# Reshaping a nanobody against inosine triphosphate pyrophosphatase

The target is inosine triphosphate pyrophosphatase: MTEARHQVNFITGNANKLSEVKAILEPAISVTNQSLDLVEIQGTLEEVTIDKCRRAAELVGGPVLVEDTCLCFDALQDLPGPYIKWFLGSIGHEGLNNMLLAYEDKGAKAVCTFGYSAGPGHEPILFQGITHGKIVPARGPSNFGWDPIFEYEGKTYAEMDKAEKNKISHRSRALAKLQEWFAKEMTA

The starting nanobody, numbered sequentially along its chain: QVQLQESGGGLVQPGGSLRLSCAASGGIDRGYFLSWVRQAPGEGREWVSSISYSSRHIFYADSVKGRFTIARDNVKNTLYLLMDSLKSDDTAVYYCAKSGDSFEGDDFDHWGQGTQVTVSS

Structure prediction before any mutation:
Amino acid sequence: MTEARHQVNFITGNANKLSEVKAILEPAISVTNQSLDLVEIQGTLEEVTIDKCRRAAELVGGPVLVEDTCLCFDALQDLPGPYIKWFLGSIGHEGLNNMLLAYEDKGAKAVCTFGYSAGPGHEPILFQGITHGKIVPARGPSNFGWDPIFEYEGKTYAEMDKAEKNKISHRSRALAKLQEWFAKEMTA
Amino acid sequence: QVQLQESGGGLVQPGGSLRLSCAASGGIDRGYFLSWVRQAPGEGREWVSSISYSSRHIFYADSVKGRFTIARDNVKNTLYLLMDSLKSDDTAVYYCAKSGDSFEGDDFDHWGQGTQVTVSS
């Protein structure tokens, strides 16, 4: 077997995300992590992730992986999008549902975007996973996150167990694309 | 750099009360939730309660609803858990935690060291 000559620094303080990335990339790619205080720009999900990835690459001086998670409402042109944490923390589940009161379309998507850069001066490559669902009044176990209001095929994320959610989640779909790309990169 | 430190654990009889505190420092954004999570011996971690910065959005696990009260003091940067009507199955190490970036309900990226609560008949 080849020695692990390739490495990437996943910029995250989230142990669950780190574990998932390691499970698909190791042992072929050595995954380290660190937390960085990166200011998030205003922009589309893609612009935010590209900027975060570029800044992380400059600070680390080598290959980096970054991730952003968004909840996007179809009727609001993908808002709150990257700003979901500010909305959820400020107005909660009821407030988020109230934003859609004037709209018949309750459609939404959960979006996970990974950004990879080989280092300073290398343009980020994005890998997106998307799960389409809709916004509903909160159902399932009590939960501070948005899982109780995001319904996929009749169940909210909060009503799913972890194995069930992982089969269809936006993050698992993004991870599949990341894994496929790295596998091709290793054989090139 | 976020730092969380719990205190106030101890031994208490069933039906008793206890108040836990968590000193928080390091500039936690107002968009994040602070939470209590517990771990009984030989078990996984169980989420207990969460509170938003403004205290307007408060959540409890069903197992503690009506018995526990979460509160925070933003001047002192301190999170509290008032536990009433304690039962033996409340015995656990109680951790203070900060929500992670995805805002999925089991996503925590900073933890305290924990404080032991023992409810003994």

Every structure here is predicted, and every effect reflects a model's score for the interface, not a measurement.

## Around the target's Lys85 helix and Phe144

The first candidate puts tryptophan in place of the nanobody's Ser35, which grazes target Phe144, and asparagine in place of His57, which hydrogen-bonds to the target's Ser90 backbone and rests against Ile91 and Gly92. It ranks lower than the start. Trp35 meets Phe144 and Asn57 bonds to the target backbone, but binder Phe108 leaves Phe144. Lost packing may outweigh the new bonds.

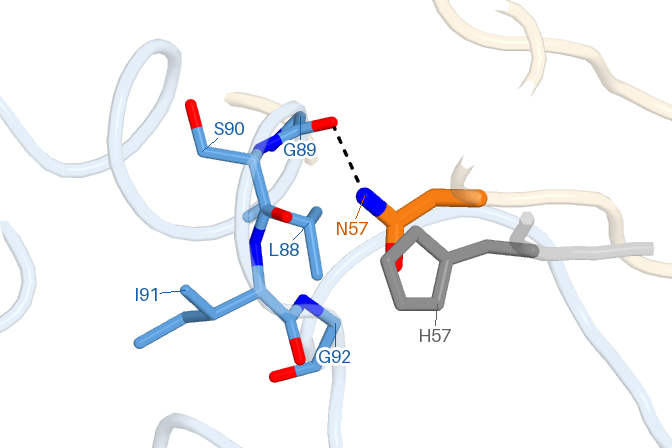
Asparagine (orange) in place of His57 (gray), beside target Gly89, Ser90 and Gly92 (blue). Only one of the repeated predictions is pictured each time, with dashes for its possible hydrogen bonds; only those that persist from model to model count as bonds in the text.

Next, tryptophan replaces binder Phe103, which lies against target Lys85 and Leu88, and tyrosine replaces Asp109, which skims target Gly13 and Asn14. The pair is predicted to be deleterious. Tyr109 settles on Gly13, while Trp103 trades its side-chain partners for target Ile84, perhaps because the larger ring fits poorly.

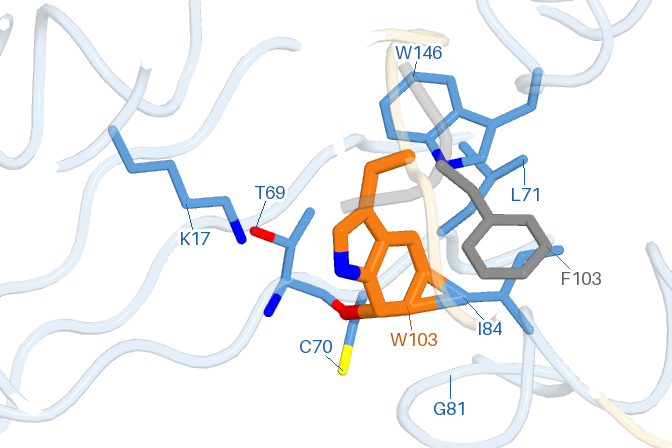
Tryptophan in place of Phe103, near target Ile84 and Trp146.

Tyrosine in place of binder Phe33, which touches target Gly89 and Phe144, comes with aspartate in place of Ser102, which contacts target Thr69 and Trp146. The predicted effect is neutral, and the start remains the running best. Tyr33 keeps the ring's contacts. Asp102 forms salt bridges to target Lys17 and Arg171, but repulsion from nearby Glu67 may cancel the gain.

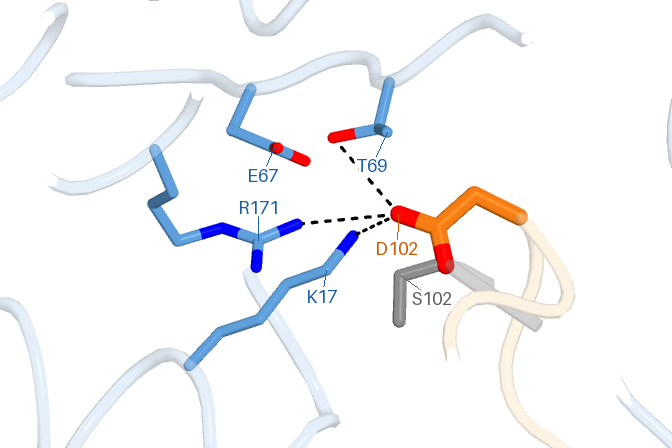
Aspartate in place of Ser102, among target Lys17, Glu67, Thr69 and Arg171.

Another candidate has glutamate in place of binder Ser52, at the edge of target Gly89, and leucine in place of the similarly peripheral Asp109. It is inferior by the score. Leu109 leans on target Gly13 and Asn14, but Glu52 finds no partner, and an unpaired charge could be costly.

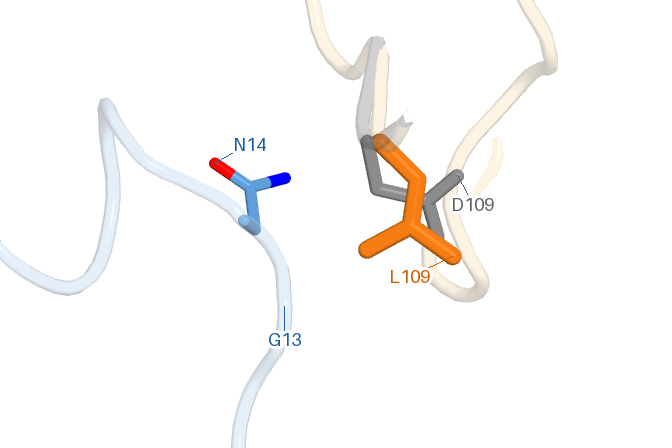
Leucine in place of Asp109, beside target Gly13 and Asn14.

Aspartates now replace binder Tyr32, which hydrogen-bonds to target Lys85, and Phe103, which touches that lysine and Leu88. This candidate ranks higher and becomes the running best. Asp32 makes a salt bridge with Lys85, while Asp103 only brushes target Gly145 and Trp146. Charge pairing is a plausible reason, though neither substitution is tested alone.

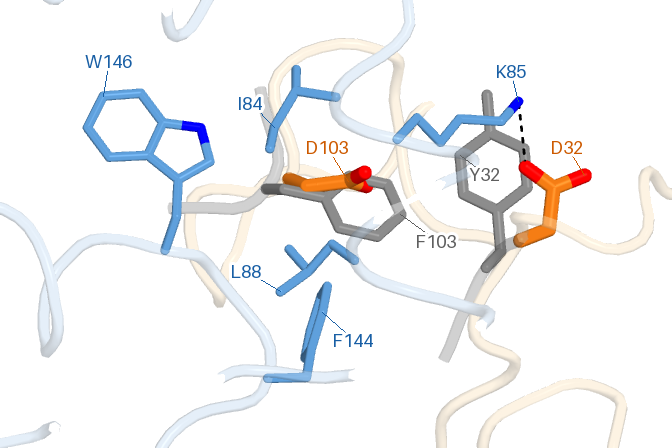
Aspartates in place of Tyr32 and Phe103, near target Lys85, Leu88 and Trp146.

## CDR1, CDR2 and the contact with target Asn14

Aspartate goes in place of binder Gly31, which sits lightly against target Lys85, Trp86 and Gly89, and leucine in place of Asp107, which hydrogen-bonds to target Asn14. By the model, this candidate is far less likely to bind. It cannot be placed reliably on the target, so the loss of the polar Asn14 contact is only a possible cause.

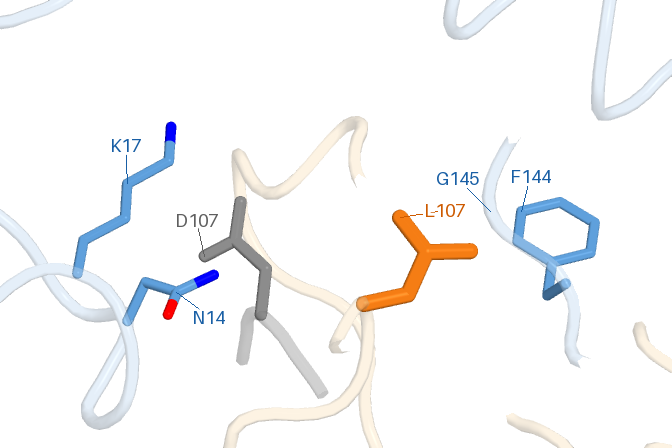
Leucine in place of Asp107, with target Asn14 and Lys17.

Binder Phe33 covers target Leu88, Gly89 and Phe144, and binder Ser35 just reaches that phenylalanine. Aspartate in place of Phe33, with arginine in place of Ser35, is predicted to be severely damaging. No trustworthy complex emerges. Charges probably suit this greasy patch poorly, because burying them means stripping away their water.

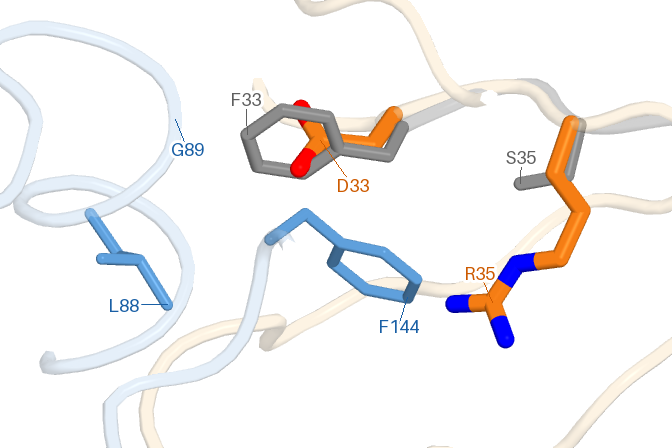
Aspartate in place of Phe33 and arginine in place of Ser35, laid onto the earlier design's pose beside target Leu88, Gly89 and Phe144.

The same ring changes again, with leucine in place of Phe33 and serine in place of the lightly engaged Gly31. The result ranks lower. Ser31 gains contact with target Lys85 and Trp86, but Leu33 loses target Leu88 and Gly89 and scarcely reaches Phe144. Spanning this patch seems to take an aromatic ring.

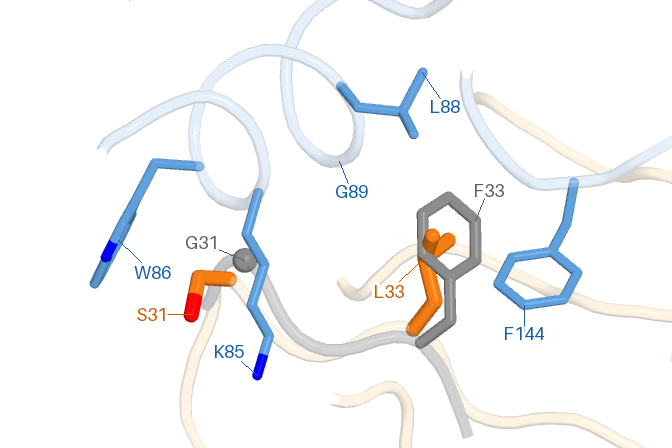
Leucine in place of Phe33 and serine in place of Gly31, near target Lys85, Trp86 and Phe144.

Tryptophan then replaces binder Arg30, which rests on target Trp86, and alanine replaces His57, the partner of target Ser90 through Gly92. The score finds this inferior. Trp30 touches Trp86 and Ser90, and Ala57 touches target Gly89. Losing the histidine's hydrogen bond may matter, as may a lost salt bridge between binder Asp29 and target Lys85.

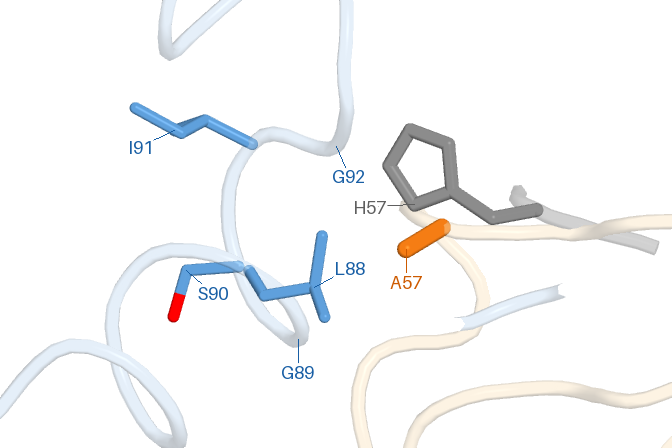
Alanine in place of His57, beside target Leu88 through Gly92.

Methionine in place of His57 and isoleucine in place of Asp107 change the binder's hydrogen-bonding partners for target Ser90 and Asn14. This candidate ranks far lower. Met57 nestles among target Leu88, Gly92, His93 and Phe144, and Ile107 lies against Asn14 and Asn16. Nonpolar contact apparently cannot stand in for the original bonds.

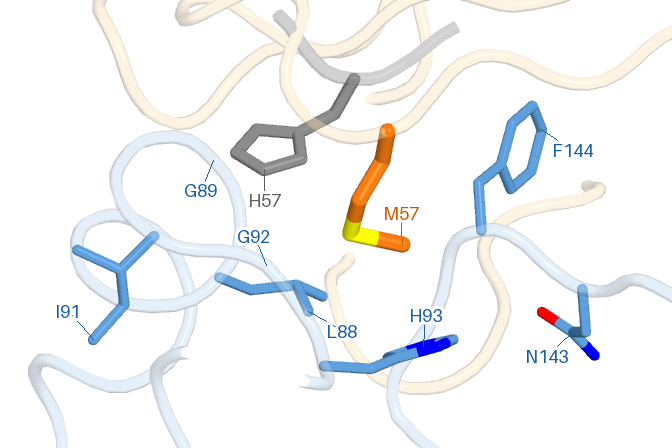
Methionine in place of His57, among target Leu88, Gly92, His93 and Phe144.

## CDR3 and the loop around target Trp146

Asparagines replace binder Gly105 and Asp106, both in glancing contact with the target loop around Phe144. The pair is predicted to be beneficial and is carried forward. Asn105 stays loosely engaged, Asn106 hydrogen-bonds to target Asn143 and Phe144, and binder Glu104 gains backbone bonds to target Trp146 and Asp147. The two loops seem to fit more closely.

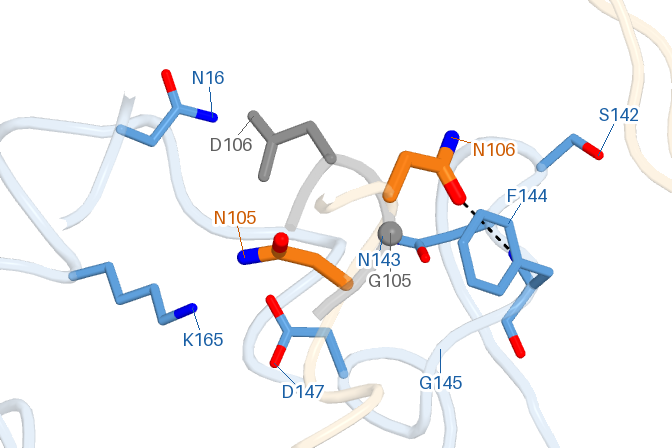
Asparagines in place of Gly105 and Asp106, along target Asn143, Phe144 and Gly145.

Tyrosine returns in place of binder Asp32, the salt-bridge partner of target Lys85, while glutamate replaces Asn106 on target Asn143 and Phe144. The model makes binding less likely. Tyr32 hydrogen-bonds to Lys85, and Glu106 leaves the loop for a backbone bond to target Asn16. Losing either the charge pair or the loop contacts could be responsible.

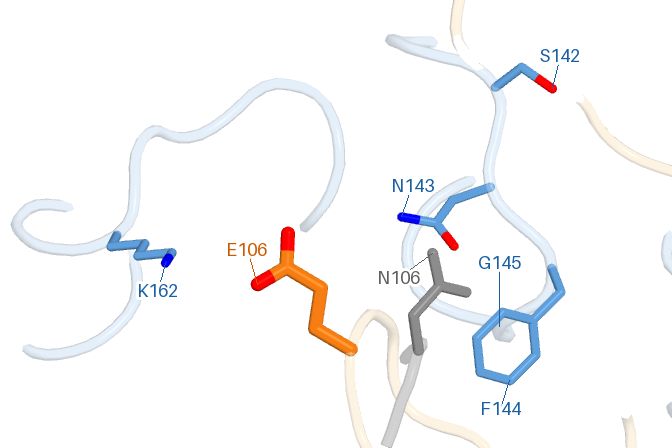
Glutamate in place of Asn106, near target Asn143 and Phe144.

In the running best, binder Asp103 touches target Leu88 and shares a backbone bond with Trp146. Glycine takes its place, and aspartate returns in place of the loop-bound Asn106. Superior by the score, this becomes the running best. Gly103 adds backbone bonding to Trp146, and binder Asp101 pairs with target Lys85, although Asp106 makes little contact. Glycine's flexibility may let CDR3 settle better.

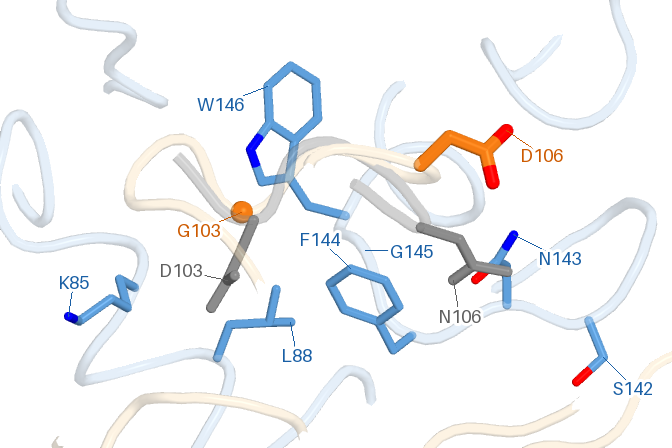
Glycine in place of Asp103 and aspartate in place of Asn106, near target Lys85, Phe144 and Trp146.

Binder Glu104 now touches target Thr69 and Trp146, hydrogen-bonds to His170 and forms a salt bridge with Arg171. Tyrosine in its place, with leucine in place of the Ser90-bonded His57, ranks lower. Tyr104 makes broad contact and keeps the His170 bond, while Leu57 rests on target Gly89 and Gly92. That packing probably fails to repay the lost salt bridge and Ser90 bond.

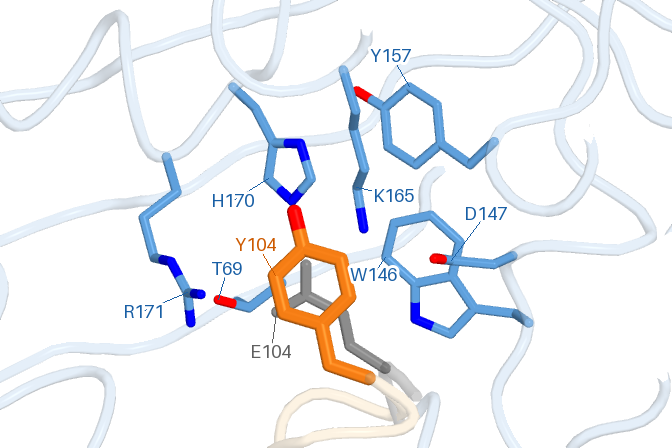
Tyrosine in place of Glu104, among target Trp146, His170 and Arg171.

Aspartate again replaces binder Ser102 beside target Thr69, now with proline in place of Asp107, which holds target Asn14 and Lys17. The combination is predicted to be strongly deleterious. Asp102 bridges to target Lys17 and Arg171, but Pro107 loses both its hydrogen bond and its salt bridge. Since Asp102 is tolerated in an earlier pairing, proline is the likelier cause.

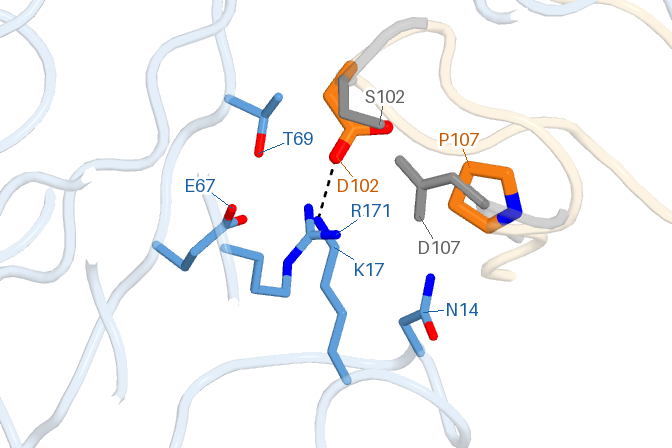
Aspartate in place of Ser102 and proline in place of Asp107, near target Asn14, Lys17 and Arg171.

Phenylalanine replaces binder Asp29, which pairs with target Lys85 and touches Trp86, and alanine replaces Asn105, by now hydrogen-bonded to target Gly145 and Asp147. This candidate ranks below the running best. Phe29 retains only Trp86 and Ala105 only target Asn143, suggesting that the polar contacts are worth keeping.

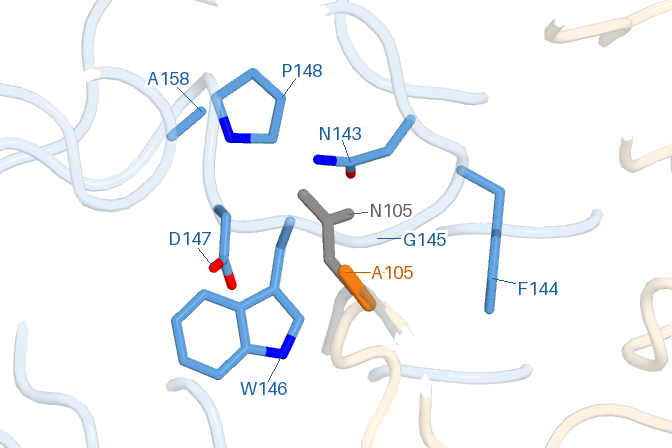
Alanine in place of Asn105, beside target Asn143, Gly145 and Asp147.

Methionine goes in place of binder Ser99, which touches target Phe144, and asparagine in place of Gly103, whose backbone bonds to target Trp146. The result is far inferior by the score. Met99 still meets Phe144 and Asn103 reaches target Lys85 and Leu88, while binder Asn105 loses its bond to target Gly145. Crowding is possible, but the contacts do not explain so large a drop.

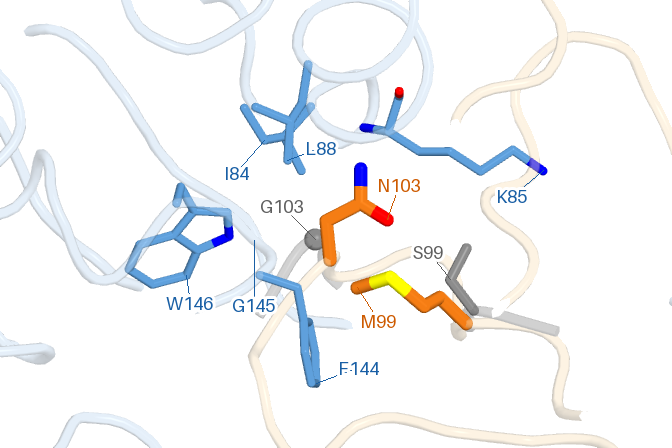
Asparagine in place of Gly103 and methionine in place of Ser99, near target Lys85, Phe144 and Trp146.

## The whole interface

The best design ranks far higher than the start. It has aspartate in place of Tyr32, glycine in place of Phe103 and asparagine in place of Gly105: QVQLQESGGGLVQPGGSLRLSCAASGGIDRGDFLSWVRQAPGEGREWVSSISYSSRHIFYADSVKGRFTIARDNVKNTLYLLMDSLKSDDTAVYYCAKSGDSGENDDFDHWGQGTQVTVSS

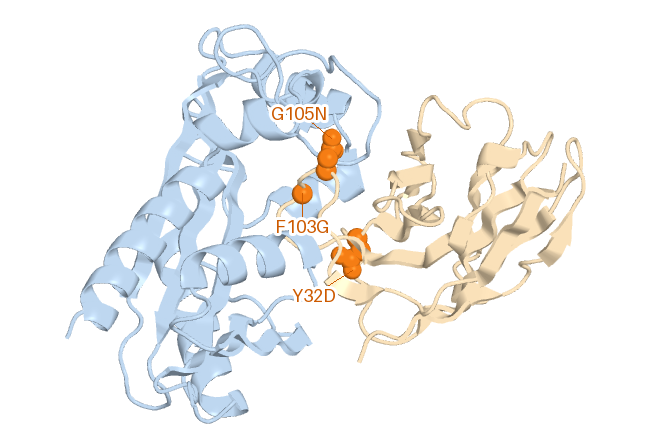
The final complex, with the target pale blue, the binder pale orange and side chains that differ from the start as orange spheres.

The predictions favor a binder that surrounds target Lys85 with acidic side chains, at positions 29, 32 and 101. They also favor an aromatic ring at binder position 33, over target Leu88, Gly89 and Phe144, and a histidine at 57 that both packs and hydrogen-bonds.

In CDR3, the preferred pattern is glycine at 103 for backbone bonding to target Trp146, glutamate at 104 facing target Arg171, asparagine at 105 along the target loop, and aspartate at 107 for target Asn14 and Lys17.

Because the substitutions come in pairs, these individual roles are inferences. With that caution, the predictions argue against charges at binder positions 33 and 35, nonpolar residues at 107, enlarging 99 and 103 together, and trading a well-placed hydrogen bond or salt bridge for more nonpolar contact.